Edits to a minibinder against an actinomycete polyketide cyclase/dehydrase and lipid transport protein

The target was a polyketide cyclase/dehydrase and lipid transport protein from Actinomycetes, or possibly one domain of it.

Target sequence: MQDVEVRRHVAAPVERVWELATDLEGAPRVVSGIESVEVLTPGPFAVGTRWRETRRIFGRSATEEMTVTAVEPHRSYTTEASGPGVRYVSGFAFAPSAGGGTDVTASFGAEPTTTVARVLGALTAPLGRRAIAKALAQDVADIATAAERG

Starting binder: GEARIKELKAQIREVEEKQEPHYRKIRKITKKVEEDPDMDDKEFDKLMKAAMFHSDILLELDKPLMVLEEQLREAQGL

Co-folded model of the target and the binder:
């Protein structure tokens, strides 16, 4: 289930935006919300790519293991991570814009797998949607800034 | 038997009673955020930290709760 979606036009070609979005080792230098990345799998960005991503969230460091579960090169990708009683699904989509540039859509959803997680999700939904929307918008803005320089 | 089922139900109630104050705190936090859509980021971050604190406790309490609920199901032949 998708809880949050943000969209942004980027004044750069799809190939450039894709390269920046999928450069896991470069992400801490580009995406201000990412503190560090530890890539766990060899090879290019593809289905099965895994990394640990650390972010500072509300005064603490949080590390998640991310797995790429779907890729359409230069079009979209999907990642998954797990927390206690919940599965997280994130996505990025990239479309060439008719006037030039790229339309980026970033999305996030949480799927609770336990009763307590389901209750917590419902109780905290307004907090979560606001926090996640802000983080996604910042991530996409950071990628846009980097792509537009080049 | 029935003694086992009664004991398991009592243990489940005990865990649920520990959870309830944390649910109440989270409900209050959510209400504050909903009632003030223009809340500044510093106040929002403070409330989010508090909600995360209570959520962590609830999720830790859920671990033994799930075990007790499975044991109860087994004792009831379900």
């Amino acid at each position: 289930m998708q809880d949050v979606e943000v969209r942004r036009h980027v004044a750069a070609p799809v190939e450039r935006v894709w390269e920046l979005a999928t450069d896991l080792e470069g992400a801490p230098r580009v995406v201000s919300g990412i503190e560090s990345v530890e890539v766990l799998t060899p090879g290019p960005f593809a289905v099965g790519t895994r990394w640990r991503e650390t972010r500072r969230i509300f005064g603490r460091s949080a590390t998640e293991e991310m797995t790429v579960t779907a890729v359409e090169p230069h079009r979209s990708y999907t990642t998954e991570a797990s927390g206690p009683g919940v599965r997280y699904v994130s996505g990025f989509a990239f479309a060439p814009s008719a006037g030039g540039g790229t339309d980026v859509t970033a999305s996030f959803g949480a799927e609770p797998t336990t009763t307590v997680a389901r209750v917590l999700g419902a109780l905290t939904a307004p907090l979560g949607r606001r926090a996640i929307a802000k983080a996604l918008a910042q991530d996409v803005a950071d990628i846009a800034t980097a792509a537009e320089r080049g | 038997g029935e003694a086992r089922i009664k004991e398991l139900k009592a243990q489940i109630r005990e865990v649920e009673e520990k959870q309830e104050p944390h649910y109440r705190k989270i409900r209050k936090i959510t209400k504050k955020v909903e009632e003030d859509p223009d809340m500044d980021d510093k106040e929002f971050d403070k409330l989010m930290k508090a909600a995360m604190f209570h959520s962590d406790i609830l999720l830790e309490l859920d671990k033994p709760l799930m075990v007790l609920e499975e044991q109860l199901r087994e004792a009831q032949g379900l």

All structures and outcomes below were computed, and none was confirmed by experiment.

Round 1. D to I at position 41, in the binder's second helix, was predicted to fall far behind the running best, the starting design. D41 had formed salt bridges with target R130 and K134, and with I41 the complex could not be modelled reliably. Isoleucine cannot pair with these positive side chains, which probably cost the binder an anchor.

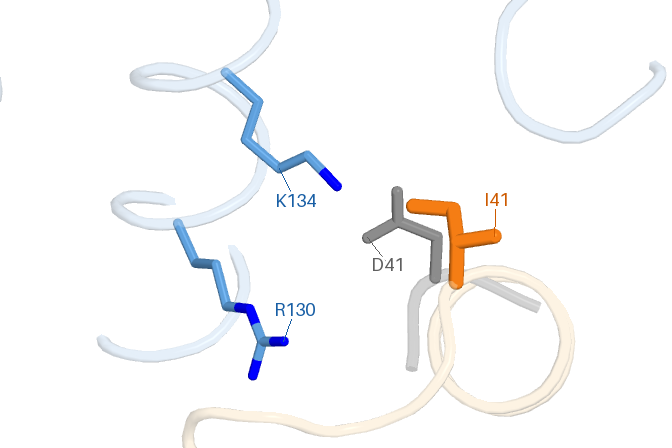
D to I at binder position 41 beside target R130 and K134, with the old side chain gray, the new one orange and target residues blue. Each close-up shows one of several predicted models, with close polar atoms joined by dashes; some don't hold up in repeat predictions, and the text doesn't count them.

Round 2. R to K at position 27, in the first helix, left predicted affinity essentially flat. Both side chains lay against target L123. Each has a long hydrocarbon stem that can rest on a leucine, so the type of charged tip seemed unimportant. R27 was retained.

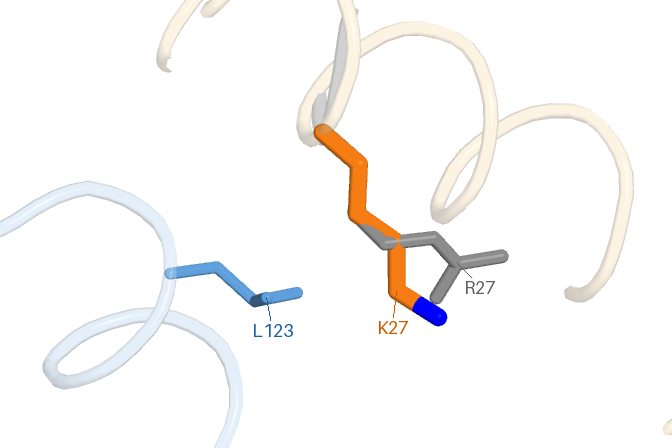
R to K at binder position 27, with target L123.

Round 3. Modelled binding after I to W at position 29, in the first helix, was weaker. I29 had only grazed target L127, and W29 made no consistent contact with the target. Binder T30 also lost its packing on L127 and gained packing on L123. The bulky ring may have shifted the helix without adding useful contact, and I29 stayed.

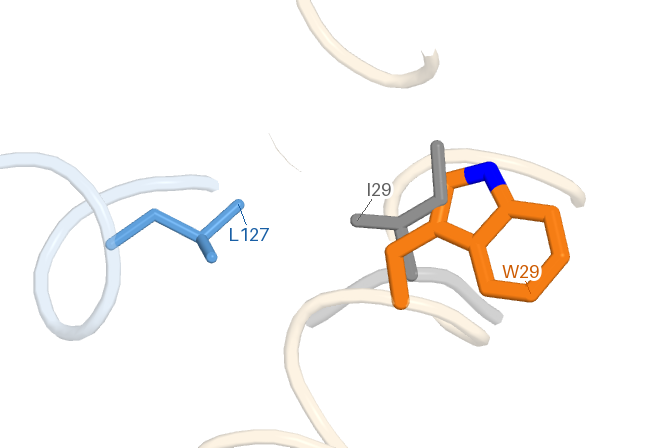
I to W at binder position 29, with target L127.

Round 4. Y to N at position 23, in the first helix, appeared unfavorable to predicted binding. The tyrosine had rested on target V119 and L123, whereas asparagine merely brushed L123. Binder I26 and I29 picked up contacts with target L123 and L127, respectively, but these apparently did not compensate. A short polar side chain was probably a poor cover for this hydrophobic patch, and Y23 was kept.

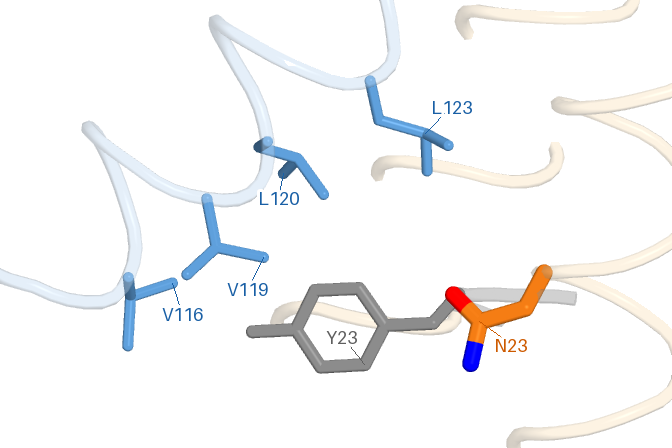
Y to N at binder position 23, with target V116, V119, L120 and L123.

Round 5. With T to I at position 30, in the first helix, affinity was expected to drop sharply. T30 had hydrogen-bonded to the backbone of target L123 while packing against P126 and L127. The I30 variant gave no dependable binding arrangement. Isoleucine is branched like threonine but is larger and has no hydroxyl, so the lost hydrogen bond, crowding or both may have been responsible. T30 remained.

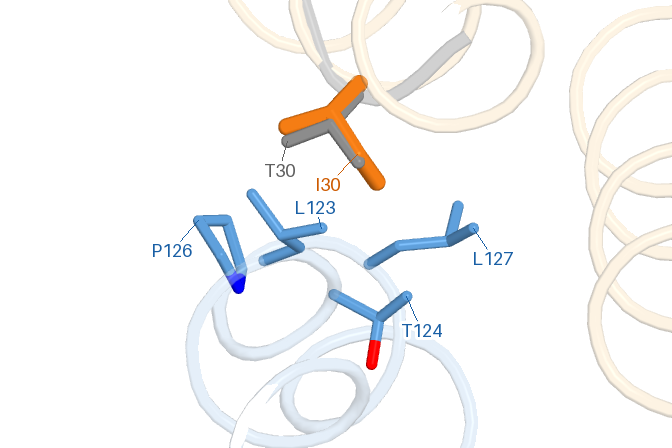
T to I at binder position 30, with target L123, T124, P126 and L127.

Round 6. M to I at position 66, in the second helix, gave a roughly equivalent binder in the prediction. M66 had packed against target T114, and the shorter isoleucine had no lasting contact with the target. The T114 contact therefore seemed to contribute little. The edit was not adopted.

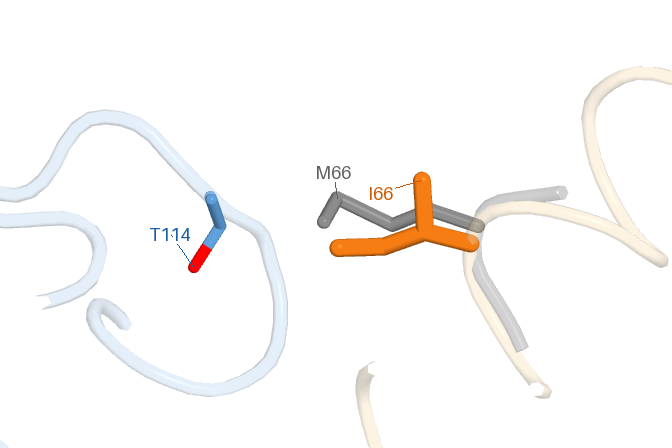
M to I at binder position 66, with target T114.

Round 7. L to H at position 58, in the second helix, was computed to come out behind the running best. Histidine still met target L120, as leucine had, but contacts moved elsewhere. Binder Y23 lost target V119, binder T30 lost L127, and binder D41 lost its salt bridge to R130. Meanwhile, binder I26 and I29 gained packing on L123 and L127, and the backbone of binder D36 hydrogen-bonded to R130. A polar ring against a leucine may have reseated the binder less favorably. The edit was dropped.

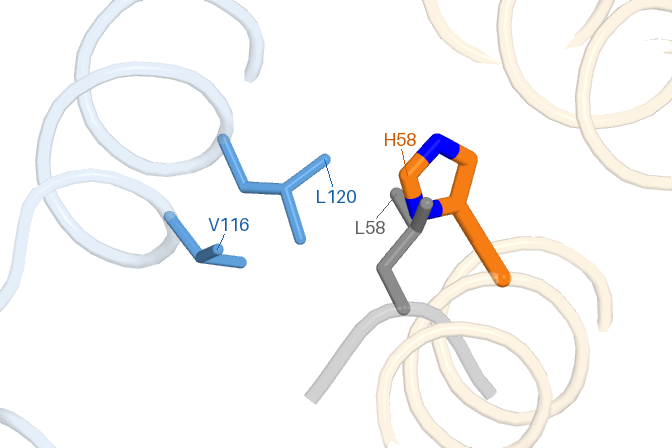
L to H at binder position 58, with target V116 and L120.

Round 8. L to I at position 58 sent predicted affinity up by a large margin. Isoleucine kept the contact with target L120, and binder Y23 now packed on L120 as well. Isoleucine is as hydrophobic as leucine but branches closer to the backbone, a shape that may have let the two helices fit more snugly around L120. Together with the histidine result, this suggested that both shape and nonpolar character mattered here. The I58 design became the running best.

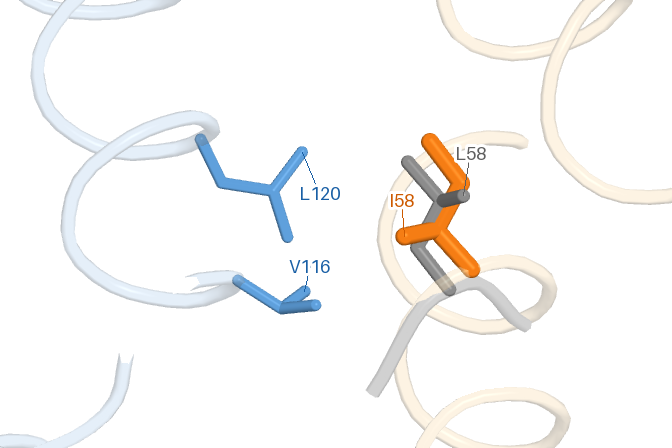
L to I at binder position 58, with target V116 and L120.

Round 9. Predicted binding after D to E at position 45, in the second helix, was about the same. Both residues packed against F58 in a loop of the target. The extra methylene preserved the charge and was apparently accommodated without benefit, so D45 stayed.

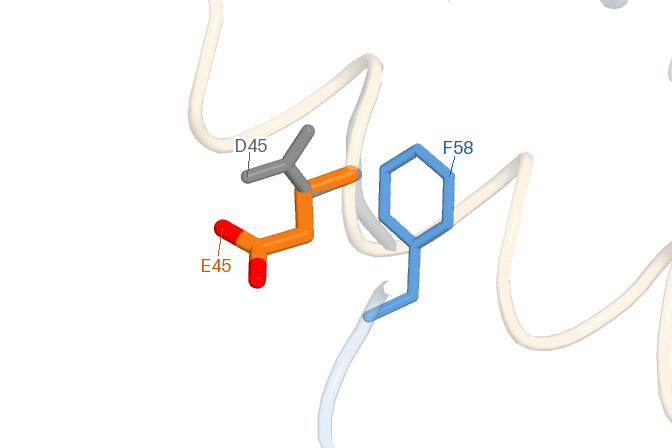
D to E at binder position 45, with target F58.

Round 10. D to I at position 45, placed in the running best, was modelled as unfavorable to binding. Isoleucine still touched target F58, but the neighboring binder residue F44 no longer did. A hydrophobic side chain might be expected to suit phenylalanine, yet this branched one may have disturbed existing packing in a way that neither acidic residue did. It was not carried forward.

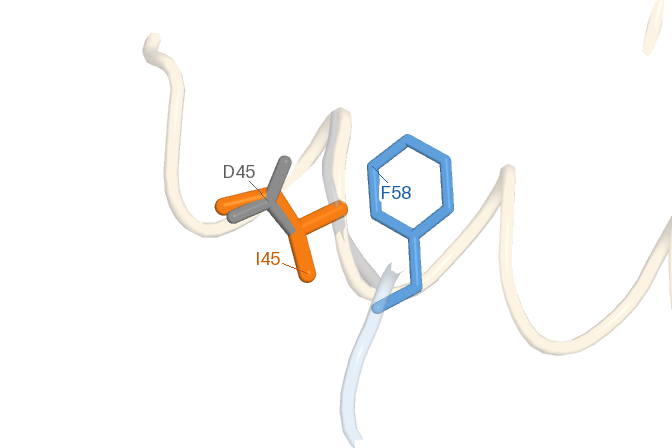
D to I at binder position 45, with target F58.

Round 11. With F to V at position 44, in the second helix, a steep decrease in affinity was predicted. F44 had nestled among target F58, L127, R130 and A131, bridging the target's loop and helix. With valine, no reliable placement of the binder emerged. Valine is also hydrophobic but was probably too small to fill this space, and F44 was retained.

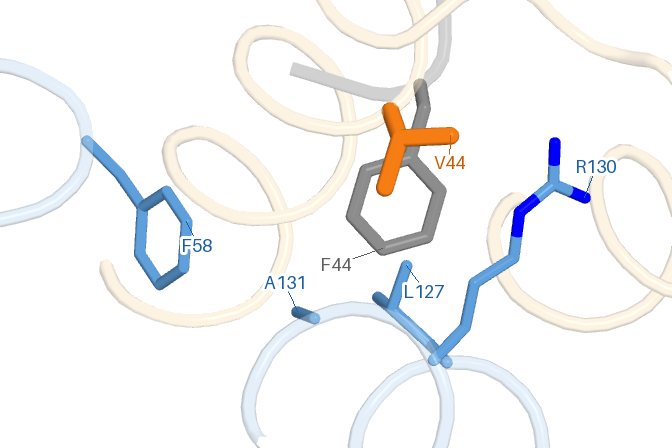
F to V at binder position 44, with target F58, L127, R130 and A131.

Round 12. The variant with R to E at position 27 was predicted to be about as good a binder as the running best. Arginine had packed on target L123, while glutamate made only glancing contact. Since both lysine and a charge reversal were tolerated, neither the positive charge nor this packing appeared important. The running best was unchanged.

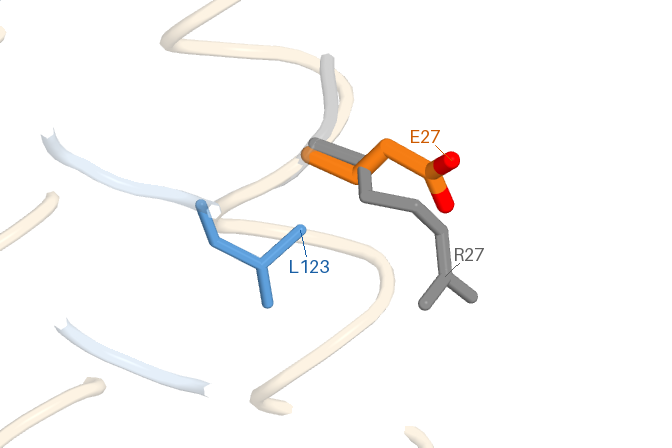
R to E at binder position 27, with target L123.

Round 13. M to P at position 66 came out ahead of the running best in the prediction. By this stage M66 only skimmed target T114, and proline had no persistent target contact, but binder L59 gained packing on target V116. Removing the T114 contact was unlikely to explain the result, since isoleucine had done that without benefit. Proline tends to bend helices and may have adjusted the second helix so that L59 reached V116. The design with I58 and P66 became the running best.

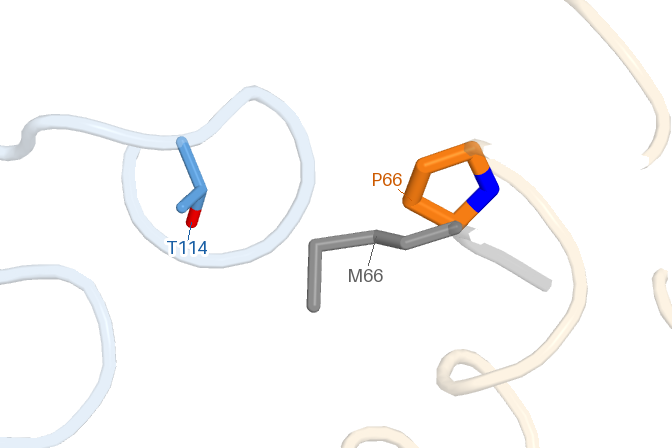
M to P at binder position 66, with target T114.

Round 14. P to I at position 37, in the loop between the binder's helices, registered as little change in predicted affinity. P37 had lightly touched target R130, and isoleucine made no regular contact. Neither that touch nor the rigidity of proline seemed necessary. The edit was not kept.

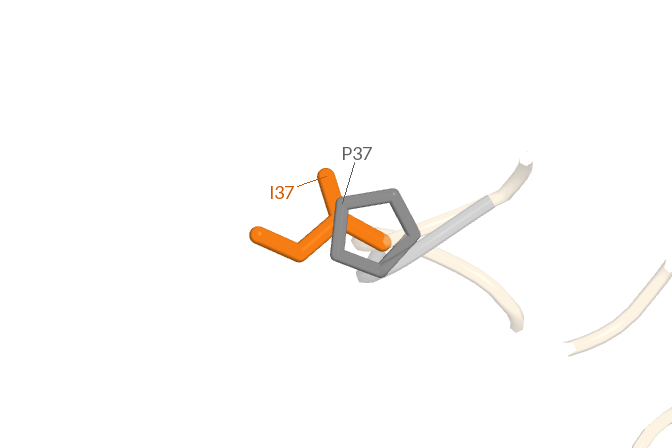
P to I at binder position 37, with no target residue near enough to be drawn.

Round 15. Computed binding after D to E at position 41 was much the same. Glutamate preserved the salt bridges with target R130 and K134, whose flexible side chains could presumably adapt to its length. Set against the isoleucine result, this pointed to negative charge as the key property. D41 remained.

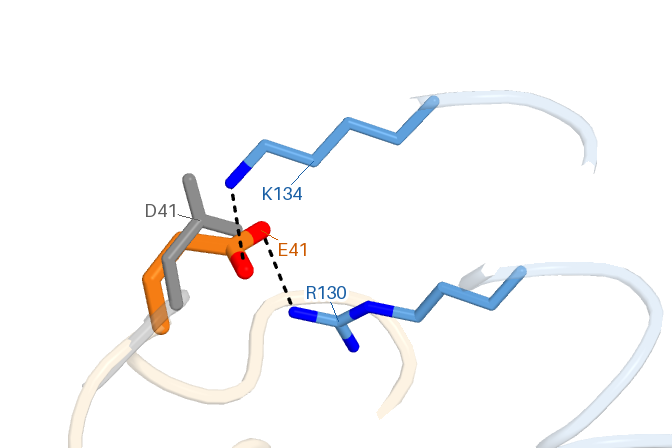
D to E at binder position 41, with target R130 and K134.

Round 16. E to Q at position 34, in the first helix, seemed inconsequential for predicted binding. Both residues packed against target P126. They are similar in size and shape, and the contact apparently did not depend on charge. E34 was kept.

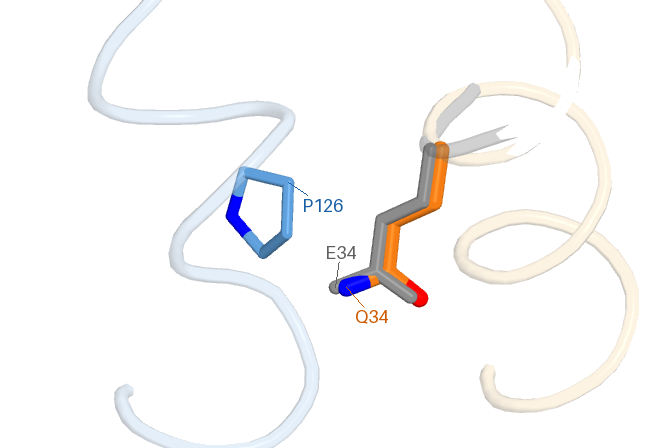
E to Q at binder position 34, with target P126.

The best design overall carried two edits, L to I at position 58 and M to P at position 66. It was predicted to bind far better than the starting design, with a confidently modelled interface.

Final binder: GEARIKELKAQIREVEEKQEPHYRKIRKITKKVEEDPDMDDKEFDKLMKAAMFHSDIILELDKPLPVLEEQLREAQGL

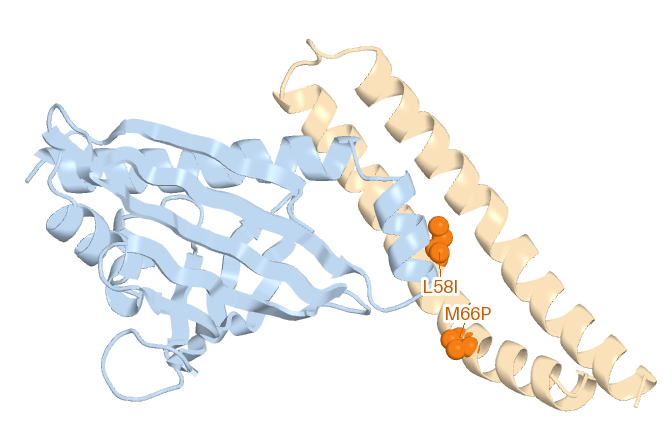
The whole final complex, with the target pale blue, the binder pale orange and the side chains that differ from the start as orange spheres.

The predictions favored a binder that covered the target's hydrophobic stretch from V116 to L127 and the loop residue F58, while pairing with nearby positive charges. Binder positions 30, 41 and 44 appeared most critical. They called for threonine at 30 to hydrogen-bond to the target's L123 backbone, an acidic residue at 41 for target R130 and K134, and a large hydrophobic ring at 44 between target F58 and L127. Around target L120, the models preferred tyrosine at binder position 23 and isoleucine at 58, with proline at 66 possibly helping indirectly. Binder M48, M52 and a salt bridge from D56 to target R60 also formed part of the interface but were not tested.

Binder positions 27, 34 and 37 tolerated the edits tried, and 45 accepted either acidic residue. The predictions argued against shrinking the aromatic residues at 23 and 44, placing histidine at 58 or adding tryptophan at 29. They also disfavored isoleucine in place of the polar residues at 30, 41 and 45, even where the facing target surface was hydrophobic.